The starting design is a nanobody that sets all three CDRs against the ribosomal silencing factor RsfS from Bacillota.

Target sequence: MTSLELAKEAVQILDKKKGMDLKLIGIRDISVLADYFVIATGTSSTHVKALADEVEFQLKERHSIATEHTEGYRSNSWILLDYGNVIVHVFTEESRAFYDLDRLWQDGETVDITEILKANEE

Starting nanobody: QLQLVETGGGLVKPGGSLRLSCVVSGFISELGLNAWVRQAPGKELEWVSDILSNGLLTYYADSVKGRFTISTDNAKNTLYLQMSSLKPEDTAVYYCARKQTEGDEPGEYWGQGTQVTVSS

Numbering is sequential along each chain, with no antibody scheme. Leucines in CDR1 and CDR2 cover a hydrophobic patch that includes target Phe37, Trp78, Leu80, Leu101 and Leu104. Binder Asp50 forms a salt bridge with target Arg103, while CDR3 lies against target Phe98 and Tyr99. All structures and binding effects here are computed, not measured. Each round modifies the parent, meaning the best binder so far.

Round 1 tries Q100E/E108A in CDR3, where Gln100 grazes target Phe98 and Tyr99, and Glu108 grazes that same phenylalanine. The predicted binding outlook is strongly negative, so the parent stays. Both new side chains remain peripheral, and binder Leu52 loses target Leu104. The local contacts don't explain so large a drop.

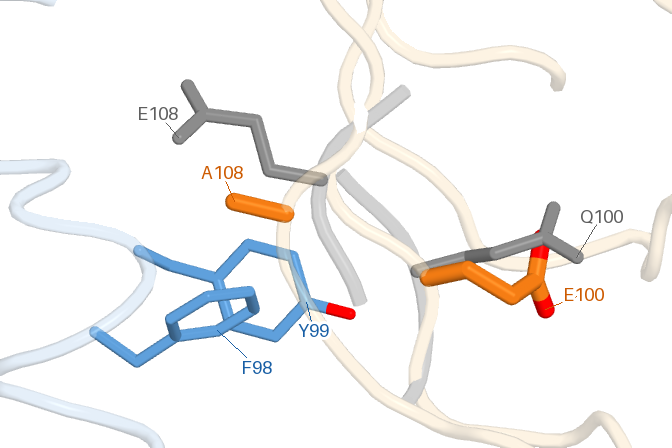
Q100E/E108A beside target Phe98 and Tyr99, with old side chains gray, new ones orange and target residues blue. These views use one predicted model apiece and draw its polar contacts as dashes; the text follows the consensus of the predictions, so the two can differ.

Round 2 is G32Y/P106L. Binder Gly32 skims target Trp78 and Tyr99, and Pro106 has no lasting contact. The pair raises predicted affinity and is carried forward. Tyr32 only brushes the target, but Leu106 settles against target Glu94, Ser95 and Phe98. Covering that helix plausibly helps, though neither substitution is tested alone.

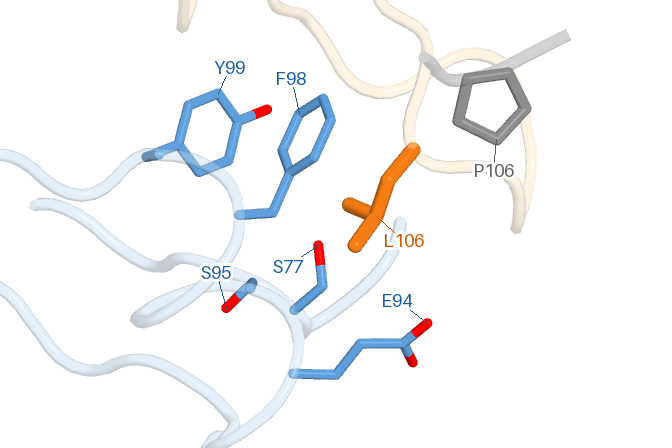
P106L near target Glu94, Ser95 and Phe98, with the old binder laid onto the new pose.

Round 3 brings F27D/G55L, at positions that lightly touch target Arg74 and Leu33 respectively. The modelling classes it as affinity-enhancing, and it becomes the parent. Asp27 makes no stable contact, while Leu55 reaches target Phe37 and Leu80 and hydrogen-bonds through its backbone to target Ser31. The added hydrophobic burial may outweigh some packing lost around target Arg103 and Leu104.

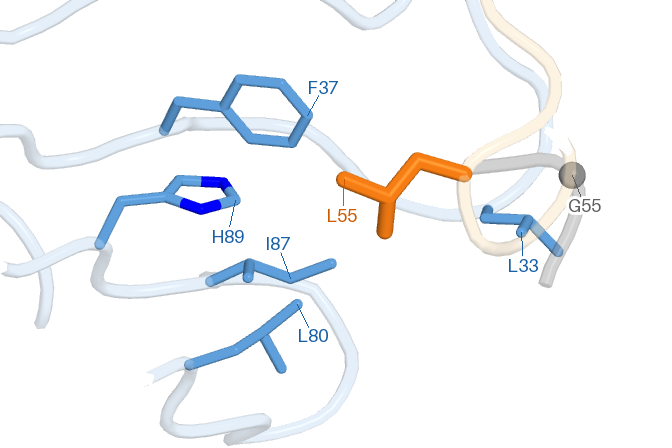
G55L among target Leu33, Phe37 and Leu80.

Round 4 tests S53L/T101D. Binder Ser53 has no regular partner, and Thr101 hydrogen-bonds to target Ser77 and Tyr99. By the prediction, the pair appears neutral, and the parent stays. Leu53 just reaches target Leu80, and the Asp101 side chain bonds to target Ser75 and Ser77, perhaps an even trade of polar contacts.

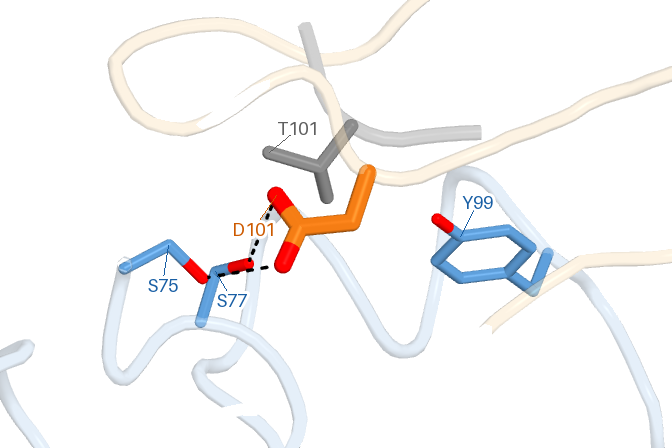
T101D with target Ser75, Ser77 and Tyr99.

Round 5 is L31N/L55N. Binder Leu31 rests on target Glu71, Trp78 and Leu80, and binder Leu55 on target Phe37 and Leu80. The interface is expected to become much weaker, so both leucines stay. Asn31 gains a hydrogen bond to the backbone of target Trp78, but neither asparagine covers target Leu80. Small amides probably make poor partners for this greasy patch.

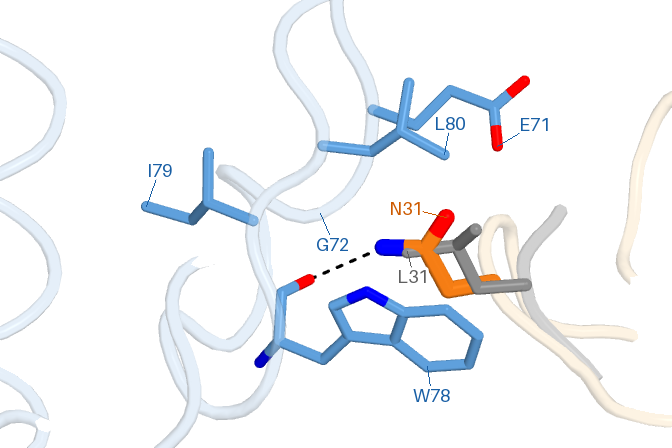
L31N beside target Glu71, Trp78 and Leu80.

Round 6 tries G107V/E108L, where Gly107 grazes target Phe98 and Glu108 lies against it. In silico this looks like an upgrade, and both substitutions are kept. The contact pattern is unchanged. Leucine may suit the aromatic ring better than a carboxylate does, and valine may steady the loop.

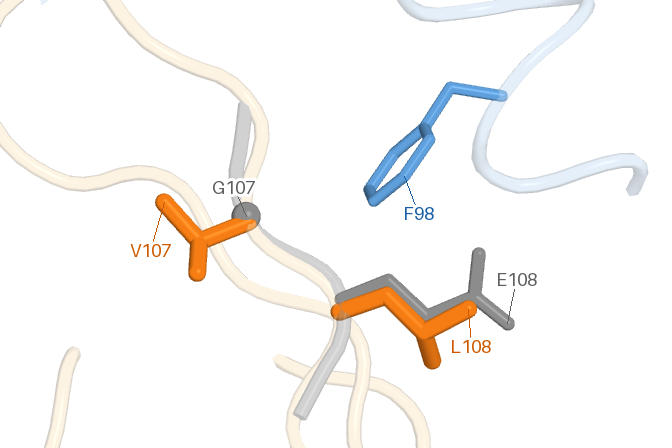
G107V/E108L next to target Phe98.

Round 7, L55G/G103D, changes the leucine on target Phe37 and Leu80 and a glycine skimming target Ser75. The computed outlook is negative, and the parent stands. Gly55 only brushes target Leu33, and Asp103 finds no stable partner. Lost packing could contribute, as could constraining a flexible CDR3 position.

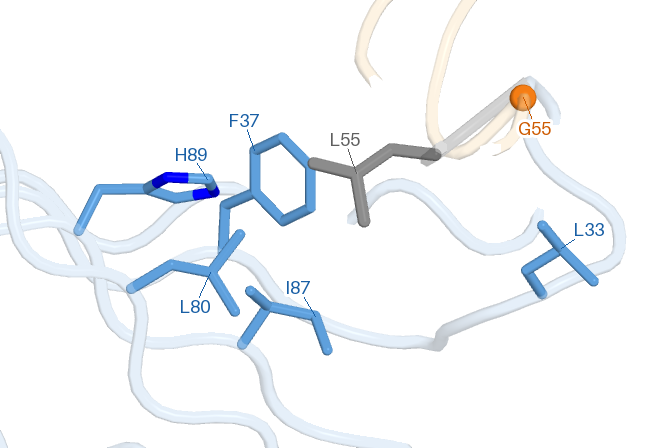
L55G with target Leu33, Phe37 and Leu80.

Round 8 is L31I/Q100E, replacing the leucine on target Glu71, Trp78 and Leu80 and the glutamine bordering target Phe98 and Tyr99. This sharply lowers predicted affinity and is dropped. Ile31 misses target Leu80, suggesting that side-chain shape matters here. Glu100 stays peripheral but also featured in round 1, so either could be responsible.

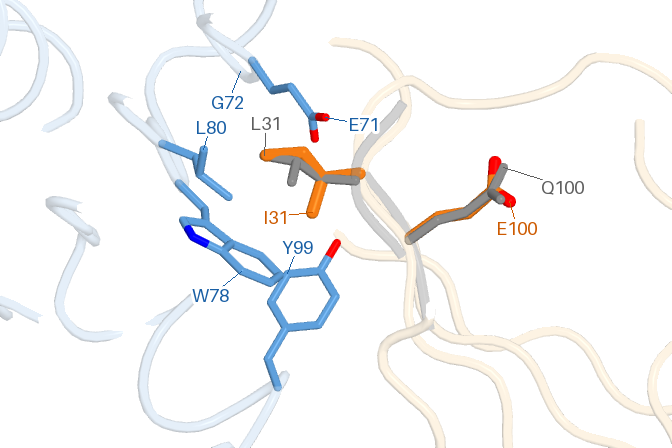
L31I/Q100E with target Glu71, Trp78, Leu80 and Tyr99.

Round 9 tests L33W/T58M. Binder Leu33 sits on target Leu101, and binder Thr58 grazes target Leu104. The computed verdict is strongly affinity-reducing, so nothing is kept. Trp33 adds contact with target Tyr99, while Met58 remains marginal. The indole may be too bulky for this spot, despite touching more of the target.

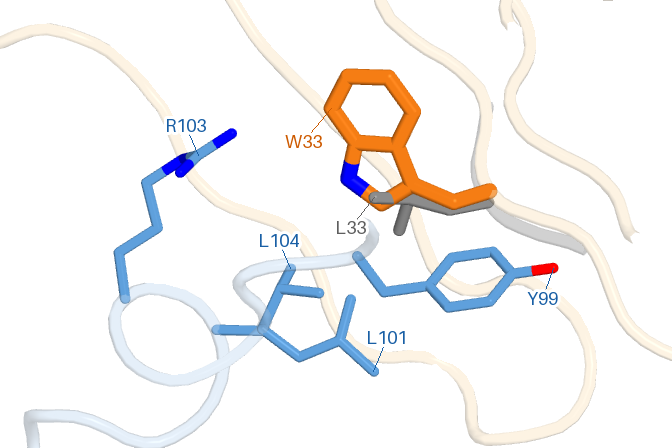
L33W among target Tyr99, Leu101 and Leu104.

Round 10 is L31N/Y59W. Binder Leu31 covers target Glu71, Trp78 and Leu80, and binder Tyr59 leans on target Arg103 and Leu104. In the model the pair appears to compromise binding, and the parent stays. Trp59 keeps both partners, whereas Asn31 again trades target Leu80 for a hydrogen bond, apparently a poor exchange.

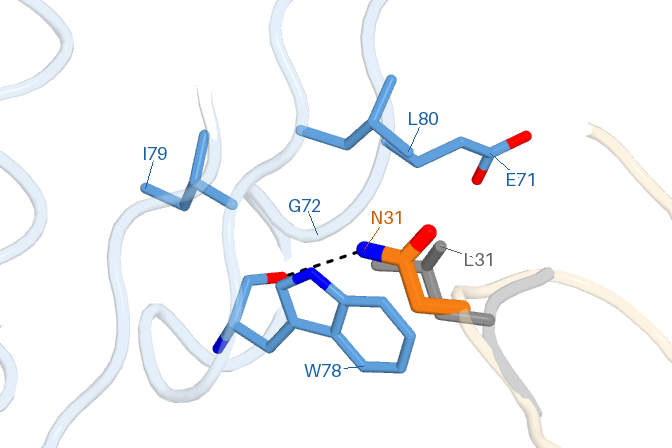
L31N near target Glu71, Trp78 and Leu80.

Round 11 tries E30D/T58V. Binder Glu30 forms a salt bridge with target Arg74 and bonds to the backbone of target Gly72, while Thr58 skims target Leu104. The interface is predicted to become neither stronger nor weaker, leaving the parent in place. The shorter Asp30 loses both bonds and stays near the like-charged target Glu71; Val58 remains marginal. Those polar bonds may be worth little overall.

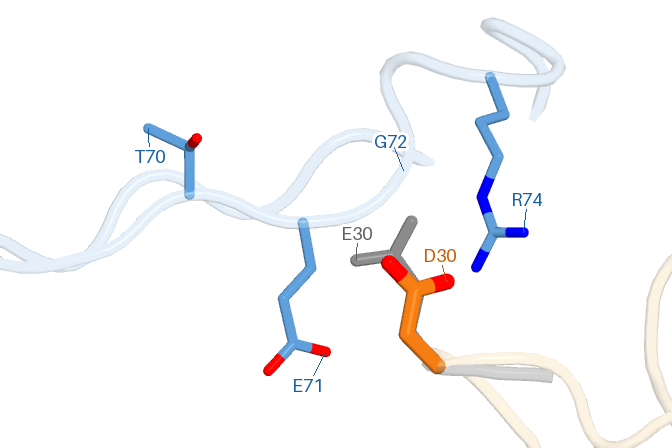
E30D beside target Glu71, Gly72 and Arg74.

Round 12, Y59L/L106I, alters the tyrosine on target Arg103 and Leu104 and the leucine on target Glu94, Ser95, Phe98 and Tyr99. Computationally it looks like a major downgrade and is discarded. Ile106 keeps the same partners, but Leu59 loses target Leu104, and binder Leu57 and Leu108 also shed contacts. Position 59 may need an aromatic ring's reach, though branching at 106 could matter too.

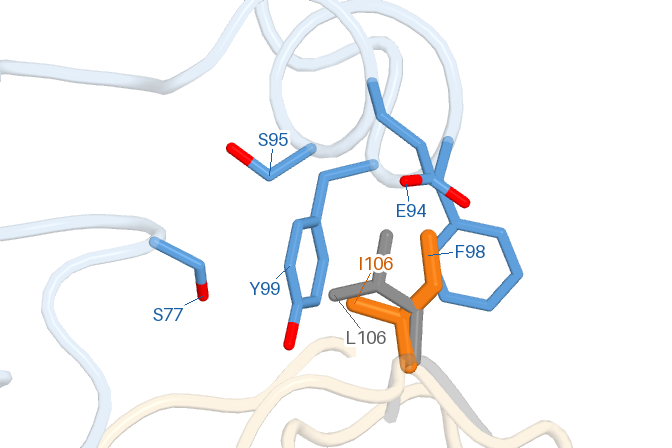
L106I against target Glu94, Ser95, Phe98 and Tyr99.

Round 13 is L106P/V107G, restoring the starting residues where Leu106 covers that target helix and Val107 brushes target Phe98. The modelled outlook is negative, so the parent stays. Pro106 no longer holds the helix, while Gly107 still grazes it. This supports the idea that leucine supplies useful packing.

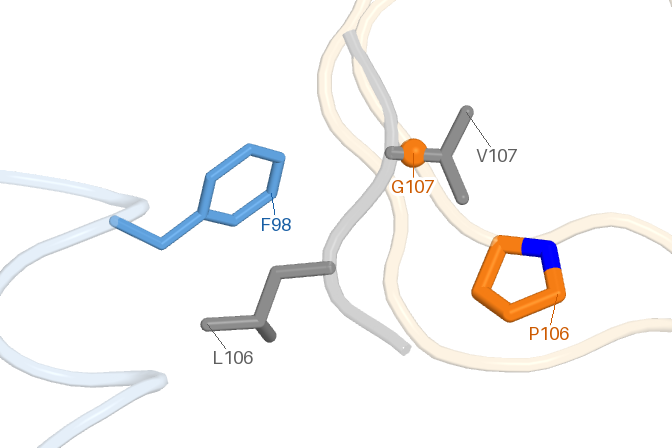
L106P/V107G near target Phe98, with the old binder laid onto the new pose.

Round 14 tests L33N/V107D, at the binder leucine on target Leu101 and the valine bordering target Phe98. Predicted affinity falls steeply, and neither is kept. The new residues retain those neighbours, but binder Leu57 loses target Trp105. Desolvating polar groups beside hydrophobic side chains is a likely cost.

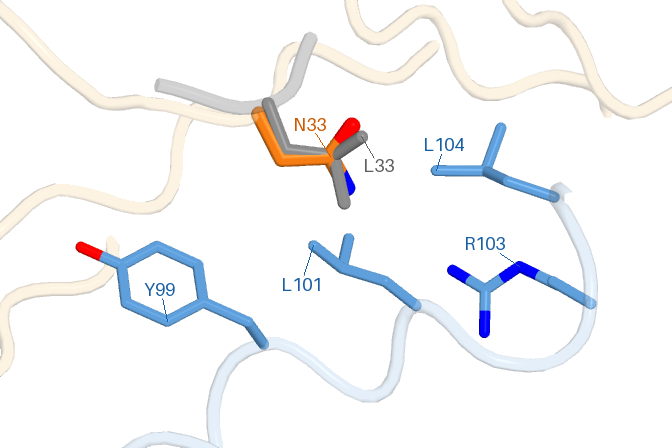
L33N among target Tyr99, Leu101 and Leu104.

Round 15 is L55G/T101E. Binder Leu55 covers target Phe37 and Leu80, and in this parent Thr101 only skims target Ser75, Ser77 and Tyr99. The prediction classes it as affinity-neutral, and the parent remains. Gly55 gives up the packing, while Glu101 forms a salt bridge with target Arg74 and bonds to both serines. Gain and loss may cancel.

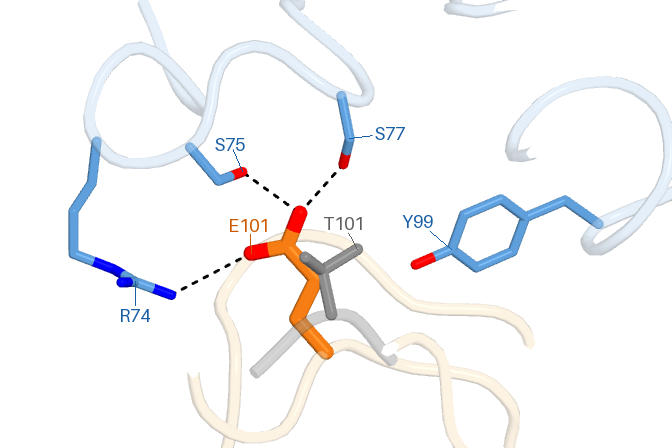
T101E with target Arg74, Ser75 and Ser77.

Round 16, Q100E/L106P, replaces the glutamine at the edge of target Phe98 and Tyr99 and the leucine lying along their helix. The calculation suggests impaired binding, so the pair is dropped. Pro106 retains only target Phe98, and Glu100 remains peripheral. Reduced helix coverage is a plausible cause, possibly alongside the new charge.

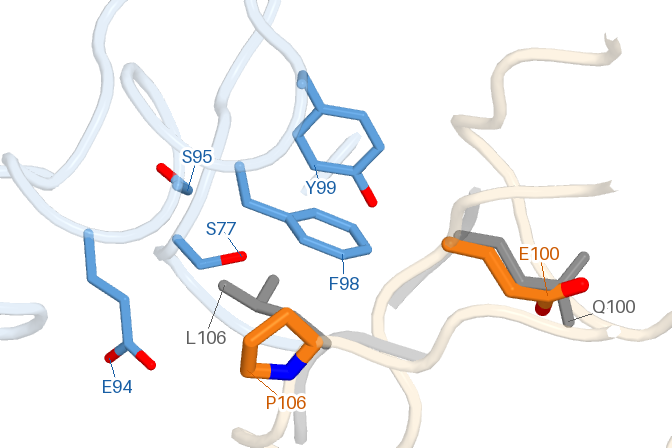
Q100E/L106P near target Glu94, Ser95, Phe98 and Tyr99.

Round 17 tries L55I/T101V, changing the leucine on target Phe37 and Leu80 and the threonine near target Ser75, Ser77 and Tyr99. The interface is expected to weaken, and the parent stays. Ile55 keeps target Phe37 but loses target Leu80 and Ser31. Val101 meets target Ser75 and makes a backbone bond to target Tyr99. Isoleucine may fit less well, and valine offers the serines no polar side chain.

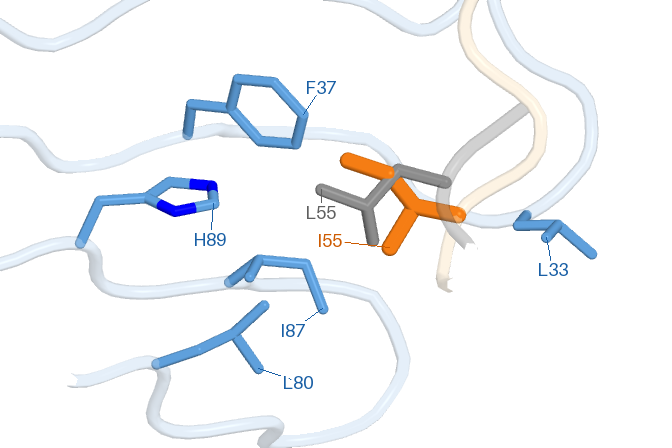
L55I among target Leu33, Phe37 and Leu80.

The best design is the round 6 parent, carrying F27D/G32Y/G55L/P106L/G107V/E108L. It is predicted to bind far better than the start, with a confidently modelled interface.

Final nanobody: QLQLVETGGGLVKPGGSLRLSCVVSGDISELYLNAWVRQAPGKELEWVSDILSNLLLTYYADSVKGRFTISTDNAKNTLYLQMSSLKPEDTAVYYCARKQTEGDELVLYWGQGTQVTVSS

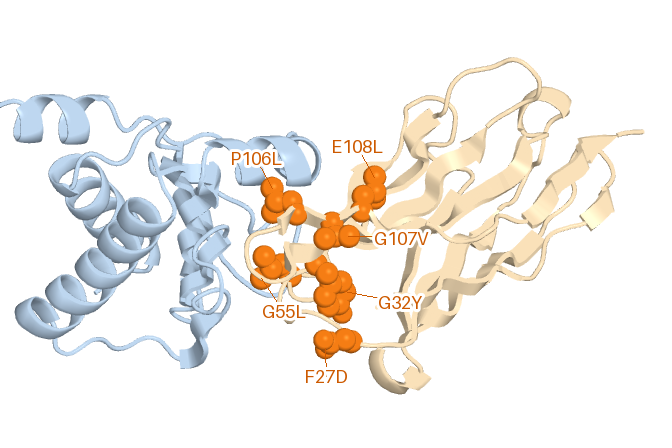
The final complex, with the target pale blue, the binder pale orange and side chains that differ from the start as orange spheres.

Against RsfS, the predictions favor well-fitted hydrophobic coverage of two areas, with the caveat that every substitution was tested in a pair. On the target's sheet, around Phe37, Trp78 and Leu80, they favor leucines at binder positions 31 and 55, supported by Leu52 and Leu57. On the helix bearing target Phe98, they favor binder Leu106 and Leu108, with Val107 between them. Nearby, the preferred binder keeps a medium-sized hydrophobe at 33 for target Leu101, Tyr59 and Asp50 for target Arg103, and Lys99 against target Phe98 and Tyr99.

Acidic side chains appear tolerated at binder positions 30 and 101, facing the target's polar loop. The predictions lean against asparagine or isoleucine at 31 and 55, very bulky or polar residues at 33, losing the ring at 59, proline at 106, and acids at 100 or 107.